# Mutating a nanobody against a ubiquitin-like domain

The target is a eukaryotic ubiquitin-like domain, possibly part of a larger protein. The site combines a hydrophobic patch on its beta sheet, nearby loops, the end of a helix and the arginine-containing C-terminal tail.

Target sequence: MLIKVRTLTGKEIELDIEPDYKVHKIKERVEEKEGIPPAQQRLIFGGKQMADDKAASEYNLEGGATLHLVLALRGGR

Starting nanobody (VHH) sequence: QVQLVESGGGVVQAGGSLRLSCAASGSGVKIFEMAWYRQAPGNVRRLVAAIHLVLGDTNYEDSVRGRFTISRDNAENTVSLQMNSLKPEDTAIYYCNVRFLKIGSVHAEESWGQGTQVTVSS

The predicted pose of the binder on its target:
């Protein structure tokens, strides 16, 4: 199924995914296209952050869905 | 590209409070994170507190947790650091930091304020 990942500045990344893809695999596909490590990615769908260990089907993603990509908060020490 | 205006530093007695403010602006950018860092004499600059302007989550250095609060103000891209129960070891230069995306980029850039002195006397 074709989905879009939209950045904060409105850039859209098109991905072809399967319903059994884990969210972490979706982040790896974003890394292949844009170079952002998965650990720095936060994906939002339906107003909720998506968990790495869940499949796309668990979020009811369908063709034409838009995920929102934001970068993680920088950790402090 | 991004301009920062810091305010609120000063001298206060131990146990007192101060409120720092930082306003950020810039064209062609999306600011998504604002933070405060501090640097004491002879030490490296370290994160104090950060807030995600899209997600709303926060992060604090352990030594300030429960005493300092980072929050968004009503004005866009403006954050405050409320510092309560101040200790002499909180004495440092406090720097506002922002992380942003330029239009067309997916990689974060950052900008720093000039710094404001906070001095806590006993």
């Amino acid at each position: 199924m074709l989905i879009k990942v939209r950045t904060l500045t409105g850039k859209e990344i098109e991905l072809d995914i399967e319903p059994d893809y884990k969210v972490h695999k979706i982040k790896e596909r974003v890394e292949e296209k844009e170079g952002i490590p998965p650990a720095q990615q936060r994906l939002i769908f339906g107003g909720k952050q998506m968990a790495d260990d869940k499949a796309a089907s668990e979020y009811n993603l369908e063709g034409g869905a838009t995920l929102h990509l934001v970068l993680a908060l920088r950790g402090g020490r | 590209q991004v301009q920062l205006v810091e305010s609120g530093g000063g001298v206060v007695q131990a146990g007192g409070s101060l409120r720092l403010s930082c306003a950020a602006s810039g064209s062609g950018v999306k600011i998504f994170e604002m933070a405060w860092y501090r640097q004491a004499p002879g030490n490296v600059r370290r994160l104090v507190a950060a807030i995600h302007l899209v997600l709303g989550d926060t992060n604090y250095e352990d030594s300030v947790r429960g005493r300092f609060t980072i929050s968004r103000d009503n004005a866009e891209n403006t954050v405050s650091l409320q510092m309560n129960s101040l200790k002499p070891e909180d004495t440092a230069i406090y720097y506002c930091n922002v992380r942003f995306l330029k239009i067309g980029s997916v990689h974060a850039e950052e900008s720093w304020g000039q710094g404001t002195q906070v001095t806590v006397s006993s």

All structures here are models, and every effect on binding is predicted from them rather than measured. Numbering is sequential along each chain, and residues belong to the nanobody unless marked as the target's.

Initially, the binding loops CDR1 and CDR2 cover target Leu8, Val70, Leu71 and Leu73, while CDR3 reaches target Thr9, Glu34, Ile36 and Arg74. Each variant is made from the running best and compared with it.

## Phenylalanine 32 to tyrosine, histidine 52 to leucine, leucine 101 to glycine

Phe32 rests against target Leu8 and Leu71, His52 hydrogen-bonds to the target Leu71 backbone, and Leu101 meets target Leu8 and Thr9. The variant ranks far worse and cannot be placed reliably. Leucine cannot make histidine's side-chain bond and glycine removes packing surface, but neither effect is isolated.

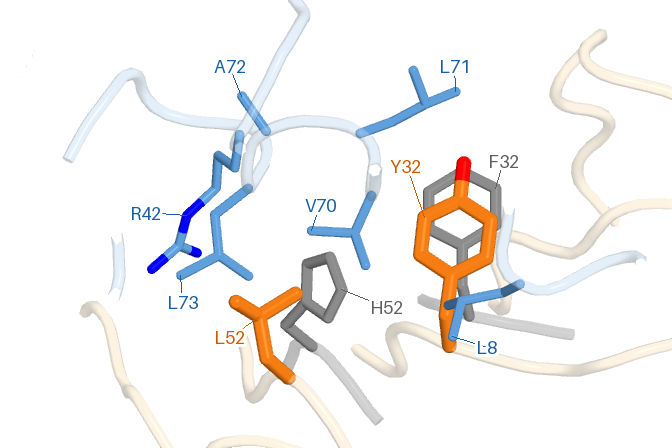
Histidine 52 to leucine and phenylalanine 32 to tyrosine near target Leu8 and Leu71, with old side chains gray, new ones orange and target residues blue. Here and below, any dashes link polar atoms that lie close in one sampled model; the description keeps to bonds found in a majority of the models.

## Glycine 104 to asparagine

Gly104 in CDR3 grazes target Thr9 and Lys11. The mutation is predicted to be harmless, but brings no gain and is not kept. Asparagine only brushes target Lys11, while Val106 gains contact with that lysine and Leu101 loses target Thr9.

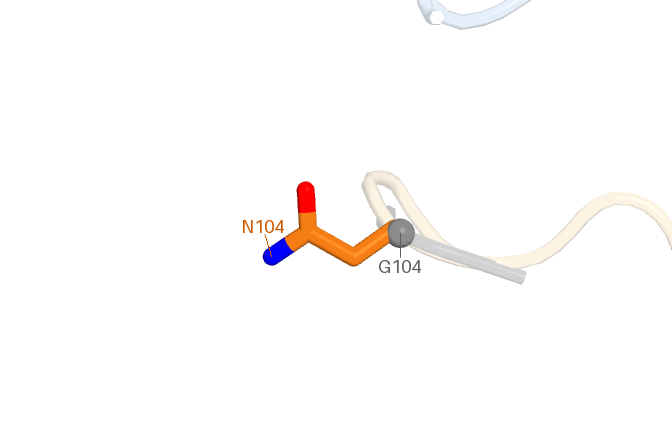
Glycine 104 to asparagine, with no target residue close enough to draw.

## Phenylalanine 32 to isoleucine, leucine 101 to tryptophan, alanine 108 to serine

Phe32 and Leu101 share target Leu8, and Ala108 skims target Leu71. The calculation strongly disfavors this variant and finds no dependable pose. Reshaping both hydrophobic side chains may spoil the fit around target Leu8.

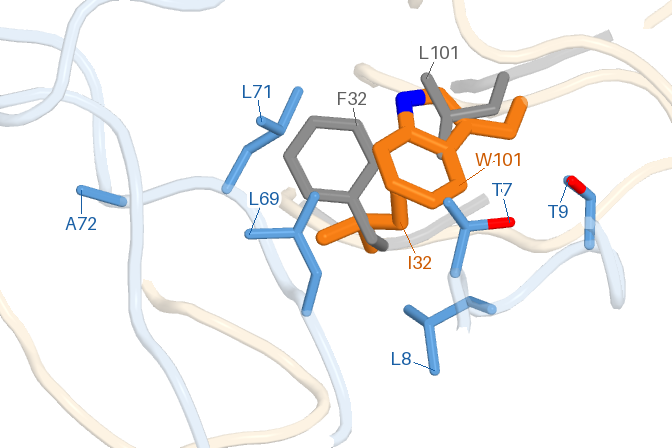
Leucine 101 to tryptophan and phenylalanine 32 to isoleucine near target Leu8 and Leu71.

## Alanine 50 to phenylalanine, aspartate 57 to glutamine, glycine 104 to leucine

In CDR2, Ala50 lies against target Leu73, which Asp57 just reaches; Gly104 borders target Thr9. The variant is far inferior by the score, and its placement is uncertain. One possible cause is that phenylalanine overfills alanine's space.

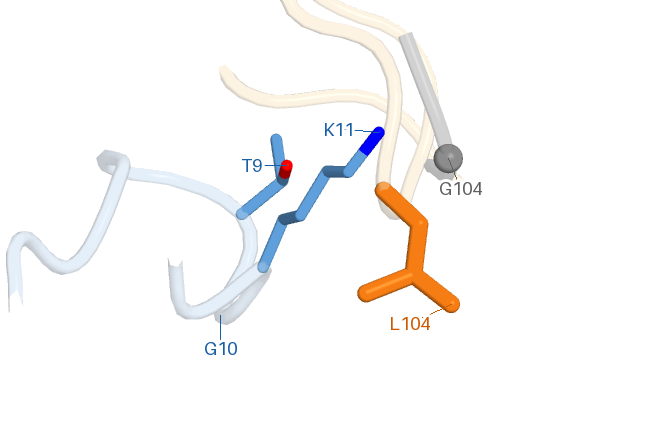
Glycine 104 to leucine beside target Thr9, Gly10 and Lys11.

## Serine 105 to threonine

Ser105 in CDR3 makes only glancing contact with target Thr9. The variant ranks about the same and is set aside. Threonine remains peripheral, so its extra methyl group apparently adds little.

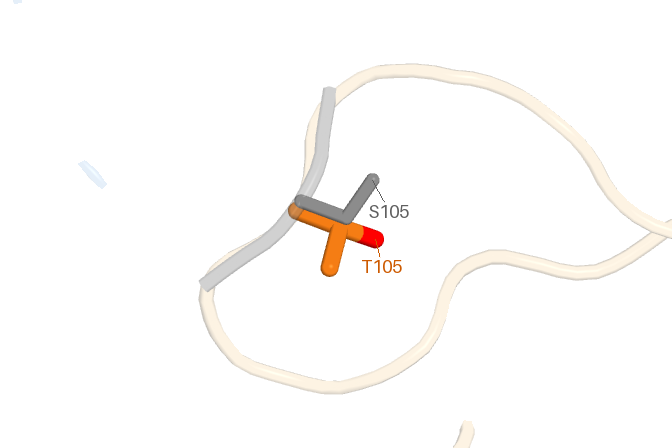
Serine 105 to threonine, with no target residue within drawing range.

## Glutamate 33 to tyrosine, aspartate 57 to leucine, threonine 58 to valine

Glu33 in CDR1 forms a salt bridge with target Arg74 and hydrogen-bonds to its backbone; Asp57 and Thr58 graze target Leu73. These mutations are expected to hurt greatly, and no convincing complex emerges. Removing acidic groups near the basic tail may contribute.

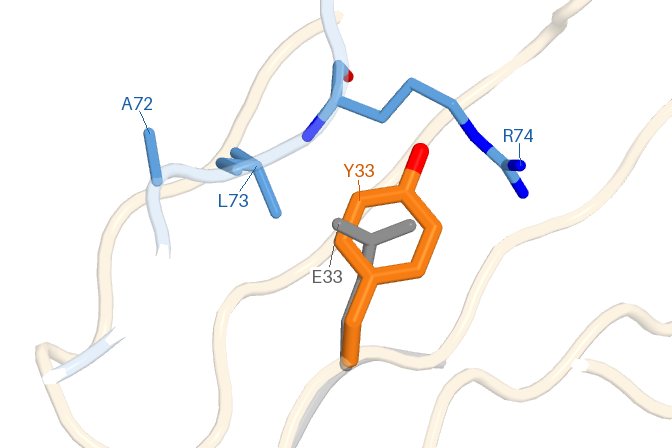
Glutamate 33 to tyrosine, overlaid on the earlier pose, near target Leu73 and Arg74.

## Glutamate 33 to methionine, alanine 50 to tyrosine, valine 106 to tyrosine

Glu33 and Ala50 hold the target's tail, while Val106 contacts target Glu34 and Ile36. This variant ranks much worse, with no settled pose. Methionine lacks the carboxylate, and either tyrosine could crowd the interface.

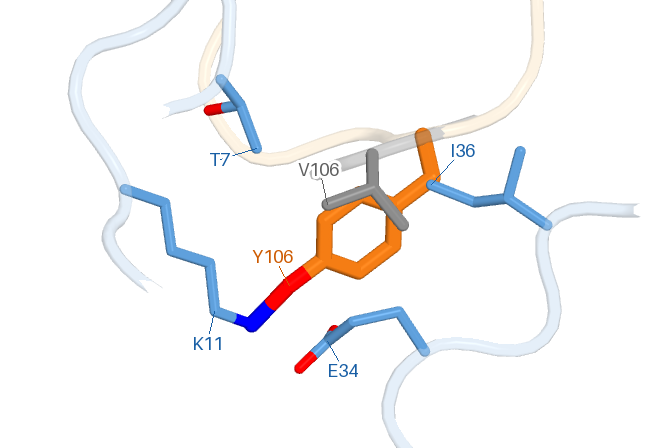
Valine 106 to tyrosine among target Thr7, Lys11, Glu34 and Ile36.

## Asparagine 59 to arginine, serine 105 to threonine, valine 106 to isoleucine

Asn59 brushes the target's tail, Ser105 skims target Thr9, and Val106 meets target Glu34 and Ile36. The variant ranks better and becomes the running best.

Ile106 keeps valine's partners and adds target Thr7, Lys11, Ile13 and Leu69, suggesting that its extra carbon fills a recess. Thr105 makes backbone hydrogen bonds to target Thr7 and Thr9. Arg59 and Asp57 settle against target Leu73, although His52 loses target Val70. Threonine alone changed little, so the gain probably needs one or both of the other mutations.

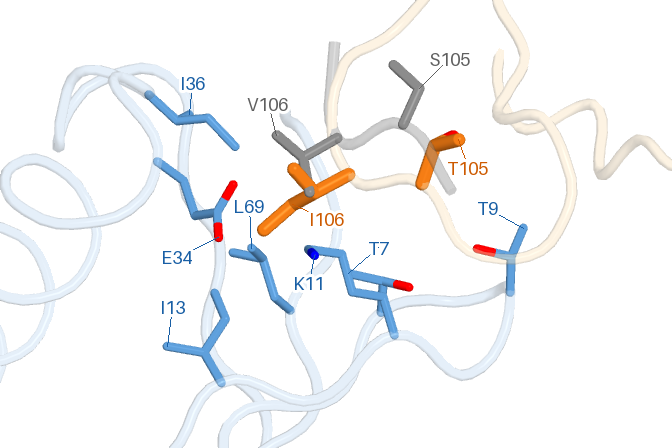
Valine 106 to isoleucine and serine 105 to threonine near target Thr7, Thr9, Ile36 and Leu69.

## Aspartate 57 to glutamate, threonine 58 to isoleucine, lysine 102 to serine

Asp57 now contacts target Leu73, Thr58 grazes it, and the Lys102 backbone bonds to target Thr9. The calculation favors this variant, and all three mutations are carried forward.

The new residues keep the old contacts. Elsewhere, His107 gains target Gly35, while Leu101, Gly104 and Thr105 lose interactions with target Thr9. These changes do not readily explain the improvement.

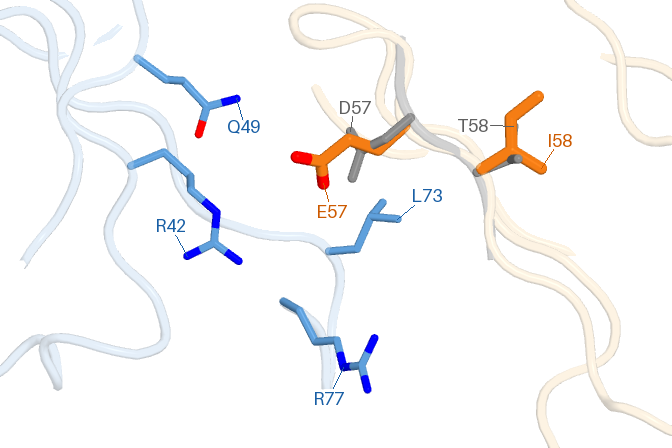
Aspartate 57 to glutamate and threonine 58 to isoleucine near target Arg42, Leu73 and Arg77.

## Phenylalanine 32 to methionine, glutamate 57 to valine, serine 102 to tyrosine

Phe32 covers target Leu8 and Leu71, Glu57 meets target Leu73, and Ser102 bonds through its backbone to target Thr9. The combination is predicted to be very harmful and yields no trustworthy pose. Losing the aromatic ring at position 32 is one plausible cause.

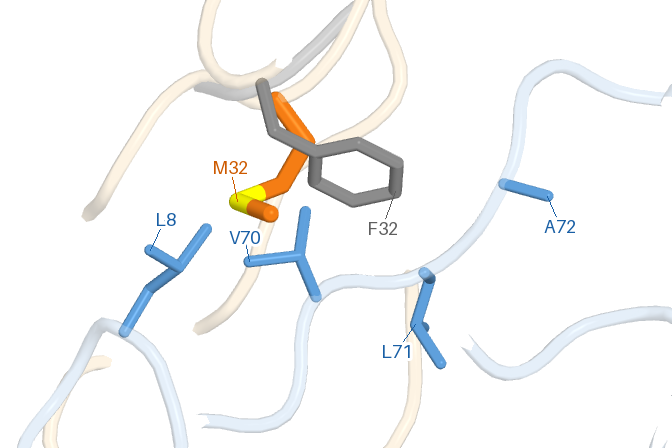
Phenylalanine 32 to methionine, overlaid on the earlier pose, near target Leu8 and Leu71.

## Glutamate 57 to tryptophan

Glu57 lies against target Leu73. This mutation alone ranks far worse, leaving the complex poorly defined. The large indole ring may not fit beside the tail, and the lost negative charge may matter near the target's arginines.

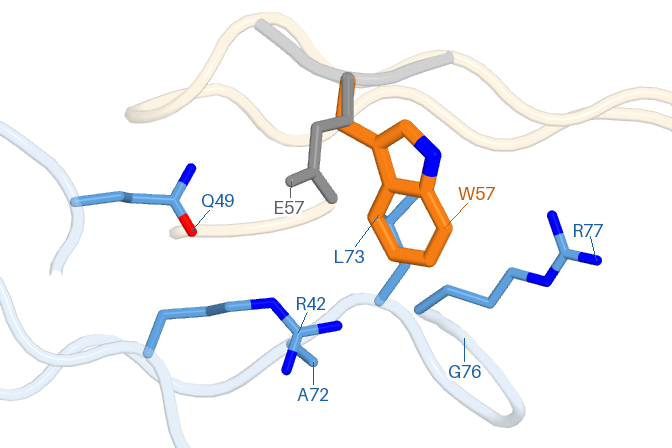
Glutamate 57 to tryptophan, overlaid on the earlier pose, near target Arg42, Leu73 and Arg77.

## Threonine 105 to serine

Thr105 now lightly touches target Thr7, Thr9 and Lys11. The reversion is about equal by the score, so threonine stays. Serine makes the same faint contacts, though Ser102 loses its bond to target Thr9 and Ile106 loses target Lys11. Again the methyl group seems dispensable.

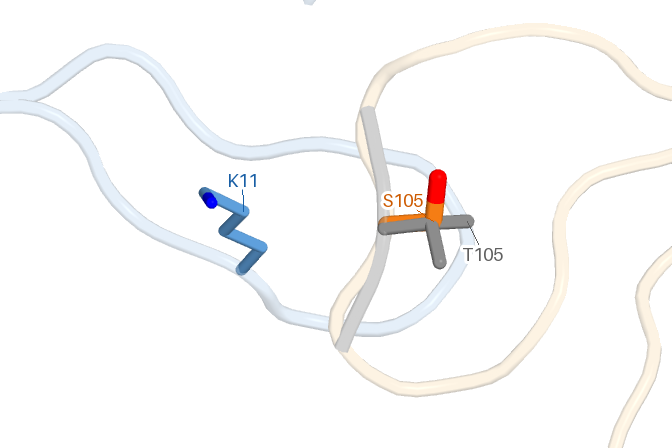
Threonine 105 to serine beside target Lys11.

## Phenylalanine 32 to aspartate

Phe32 presents its ring to target Leu8 and Leu71. The mutation is strongly disfavored by the calculation. Asp32 contacts target Val70 and Leu71 and hydrogen-bonds to the latter's backbone, but loses target Leu8. The new bond probably cannot repay the cost of removing hydrophobic surface and placing a charge among nonpolar side chains.

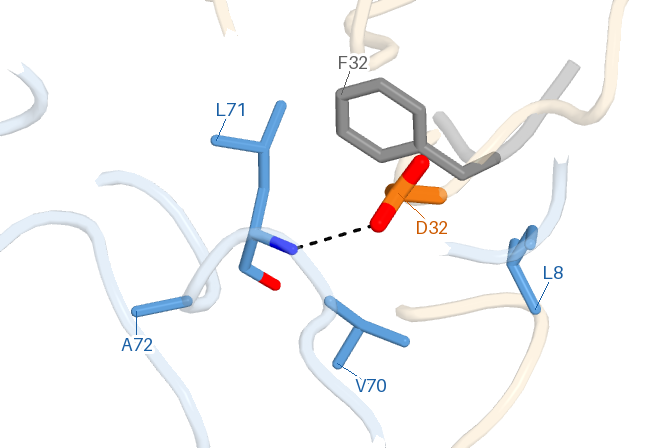
Phenylalanine 32 to aspartate near target Leu8, Val70 and Leu71.

## Valine 54 to alanine, isoleucine 106 to leucine, alanine 108 to valine

Val54 touches target Leu8 and Val70, Ile106 sits by target Ile36 and Leu69, and Ala108 skims target Leu71. The variant ranks far worse and has no reliable placement. All three residues remain nonpolar, which suggests that size and branching matter too.

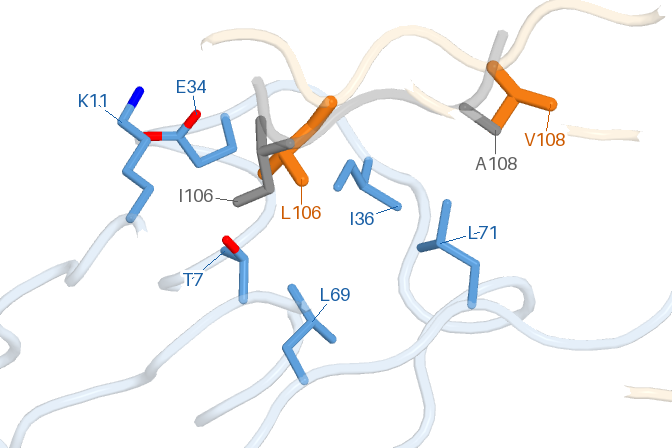
Isoleucine 106 to leucine and alanine 108 to valine near target Ile36, Leu69 and Leu71.

## Glutamate 33 to valine, isoleucine 58 to asparagine, arginine 59 to lysine

Glu33 and Arg59 each contact target Leu73 and hydrogen-bond to the target Arg74 backbone; Ile58 is peripheral. The variant is greatly inferior by the score. Val33 keeps only the packing, Lys59 keeps only the bond, and Asn58 has no consistent contact. A looser hold on the tail is the likely reason.

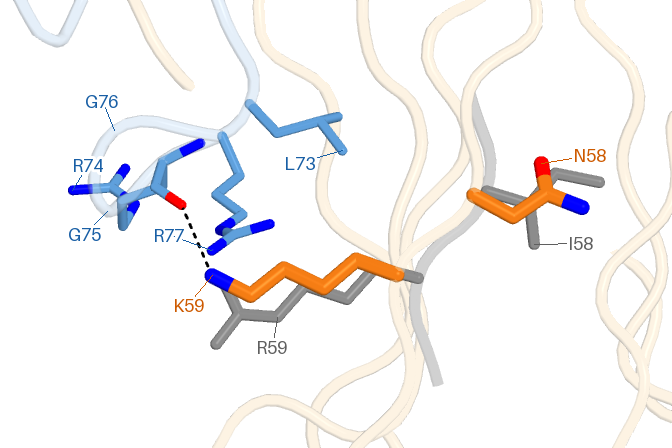
Arginine 59 to lysine and isoleucine 58 to asparagine beside target Leu73 through Arg77.

## Glutamate 110 to aspartate

Glu110 in CDR3 forms a salt bridge with target Arg74. Shortening it is predicted to be harmless but no better, so glutamate remains. Asp110 preserves the bridge and also rests against the arginine, suggesting that either acid can reach.

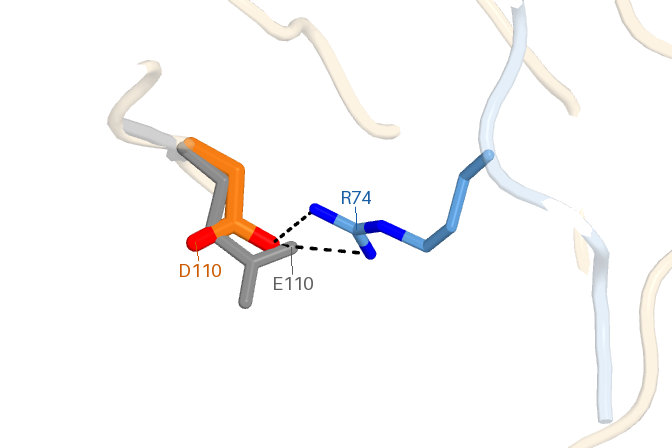
Glutamate 110 to aspartate beside target Arg74.

## Glutamate 33 to histidine, arginine 59 to alanine, arginine 99 to phenylalanine

Glu33 and Arg59 bond to the target Arg74 backbone. Arg99 bonds to the target Ala72 backbone and lies against target Arg74 despite their like charges. The mutations are expected to hurt badly, and no clear pose results. Disrupted hydrogen bonding may outweigh any relief from repulsion.

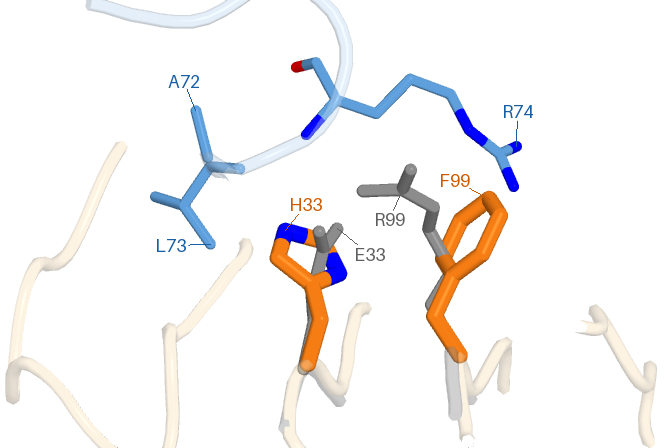
Arginine 99 to phenylalanine and glutamate 33 to histidine, overlaid on the earlier pose, near target Ala72 through Arg74.

## Glycine 104 to asparagine

Gly104 still grazes target Thr9 and Lys11, now within a loop carrying Ser102, Thr105 and Ile106. The variant ranks better and becomes the running best.

Asn104 pairs backbone to backbone with target Thr9, lies against target Lys11 and hydrogen-bonds to that lysine's backbone. Leu101 regains target Thr9, and the Thr105 backbone bonds to target Thr7 and Thr9. The same mutation was neutral earlier, so the intervening mutations may have positioned the loop to use it.

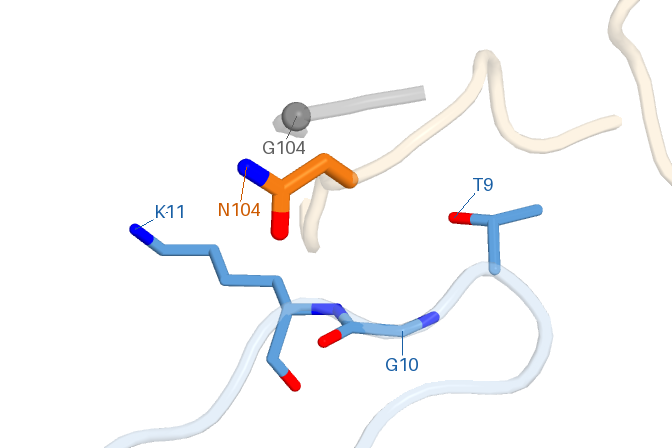
Glycine 104 to asparagine beside target Thr9, Gly10 and Lys11.

## Valine 54 to isoleucine, leucine 55 to glycine, isoleucine 106 to arginine

Val54 and Leu55 share target Val70, and Ile106 reaches target Ile36 and Leu69. The calculation heavily disfavors the variant and cannot place it with confidence. Glycine may leave a gap, and arginine may suit the partly hydrophobic recess poorly.

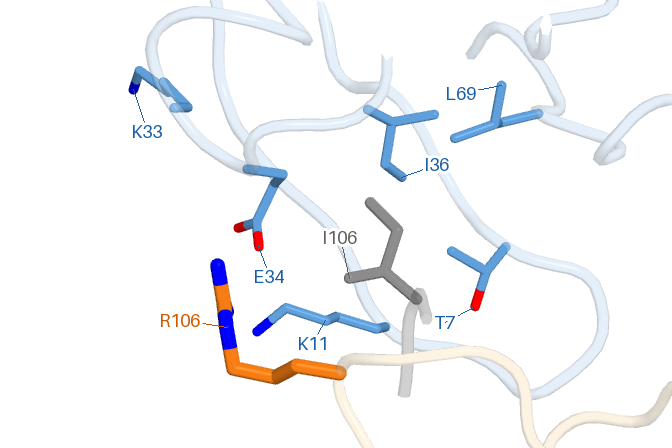
Isoleucine 106 to arginine, overlaid on the earlier pose, near target Glu34, Ile36 and Leu69.

## What the target wants from a binder

The overall best carries Glu57, Ile58, Arg59, Ser102, Asn104, Thr105 and Ile106. It ranks far better than the start, and its interface is predicted with confidence.

Final sequence: QVQLVESGGGVVQAGGSLRLSCAASGSGVKIFEMAWYRQAPGNVRRLVAAIHLVLGEIRYEDSVRGRFTISRDNAENTVSLQMNSLKPEDTAIYYCNVRFLSINTIHAEESWGQGTQVTVSS

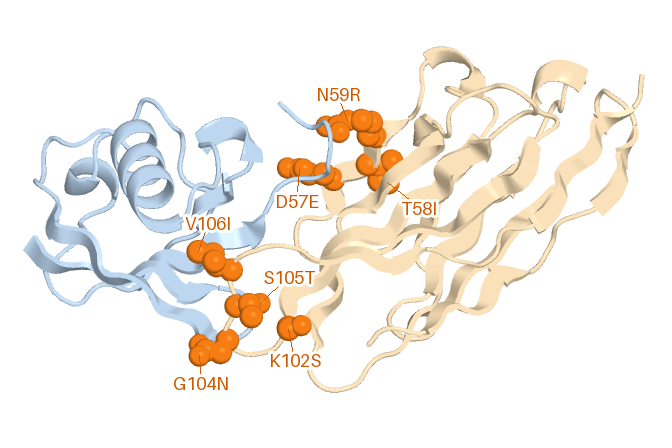
The final complex, with the target pale blue, the binder pale orange and side chains that differ from the start as orange spheres.

The predictions favor well-fitted hydrophobic cover for target Leu8, Val70 and Leu71, supplied by Phe32, Val54 and Leu55. Along the target's tail, they favor small Ala50, side chains that bond to its backbone (Glu33, His52, Arg59 and Arg99), and an acid of either length at position 110. In CDR3, they favor isoleucine at 106 and, in the remodelled design, asparagine at 104, while position 105 accepts serine or threonine.

The clearest things to avoid are aspartate at 32 and tryptophan at 57, each strongly disfavored alone. Aromatic residues at 50, replacements for Glu33, and tyrosine, leucine or arginine at 106 also look risky, although that evidence comes only from combined mutations.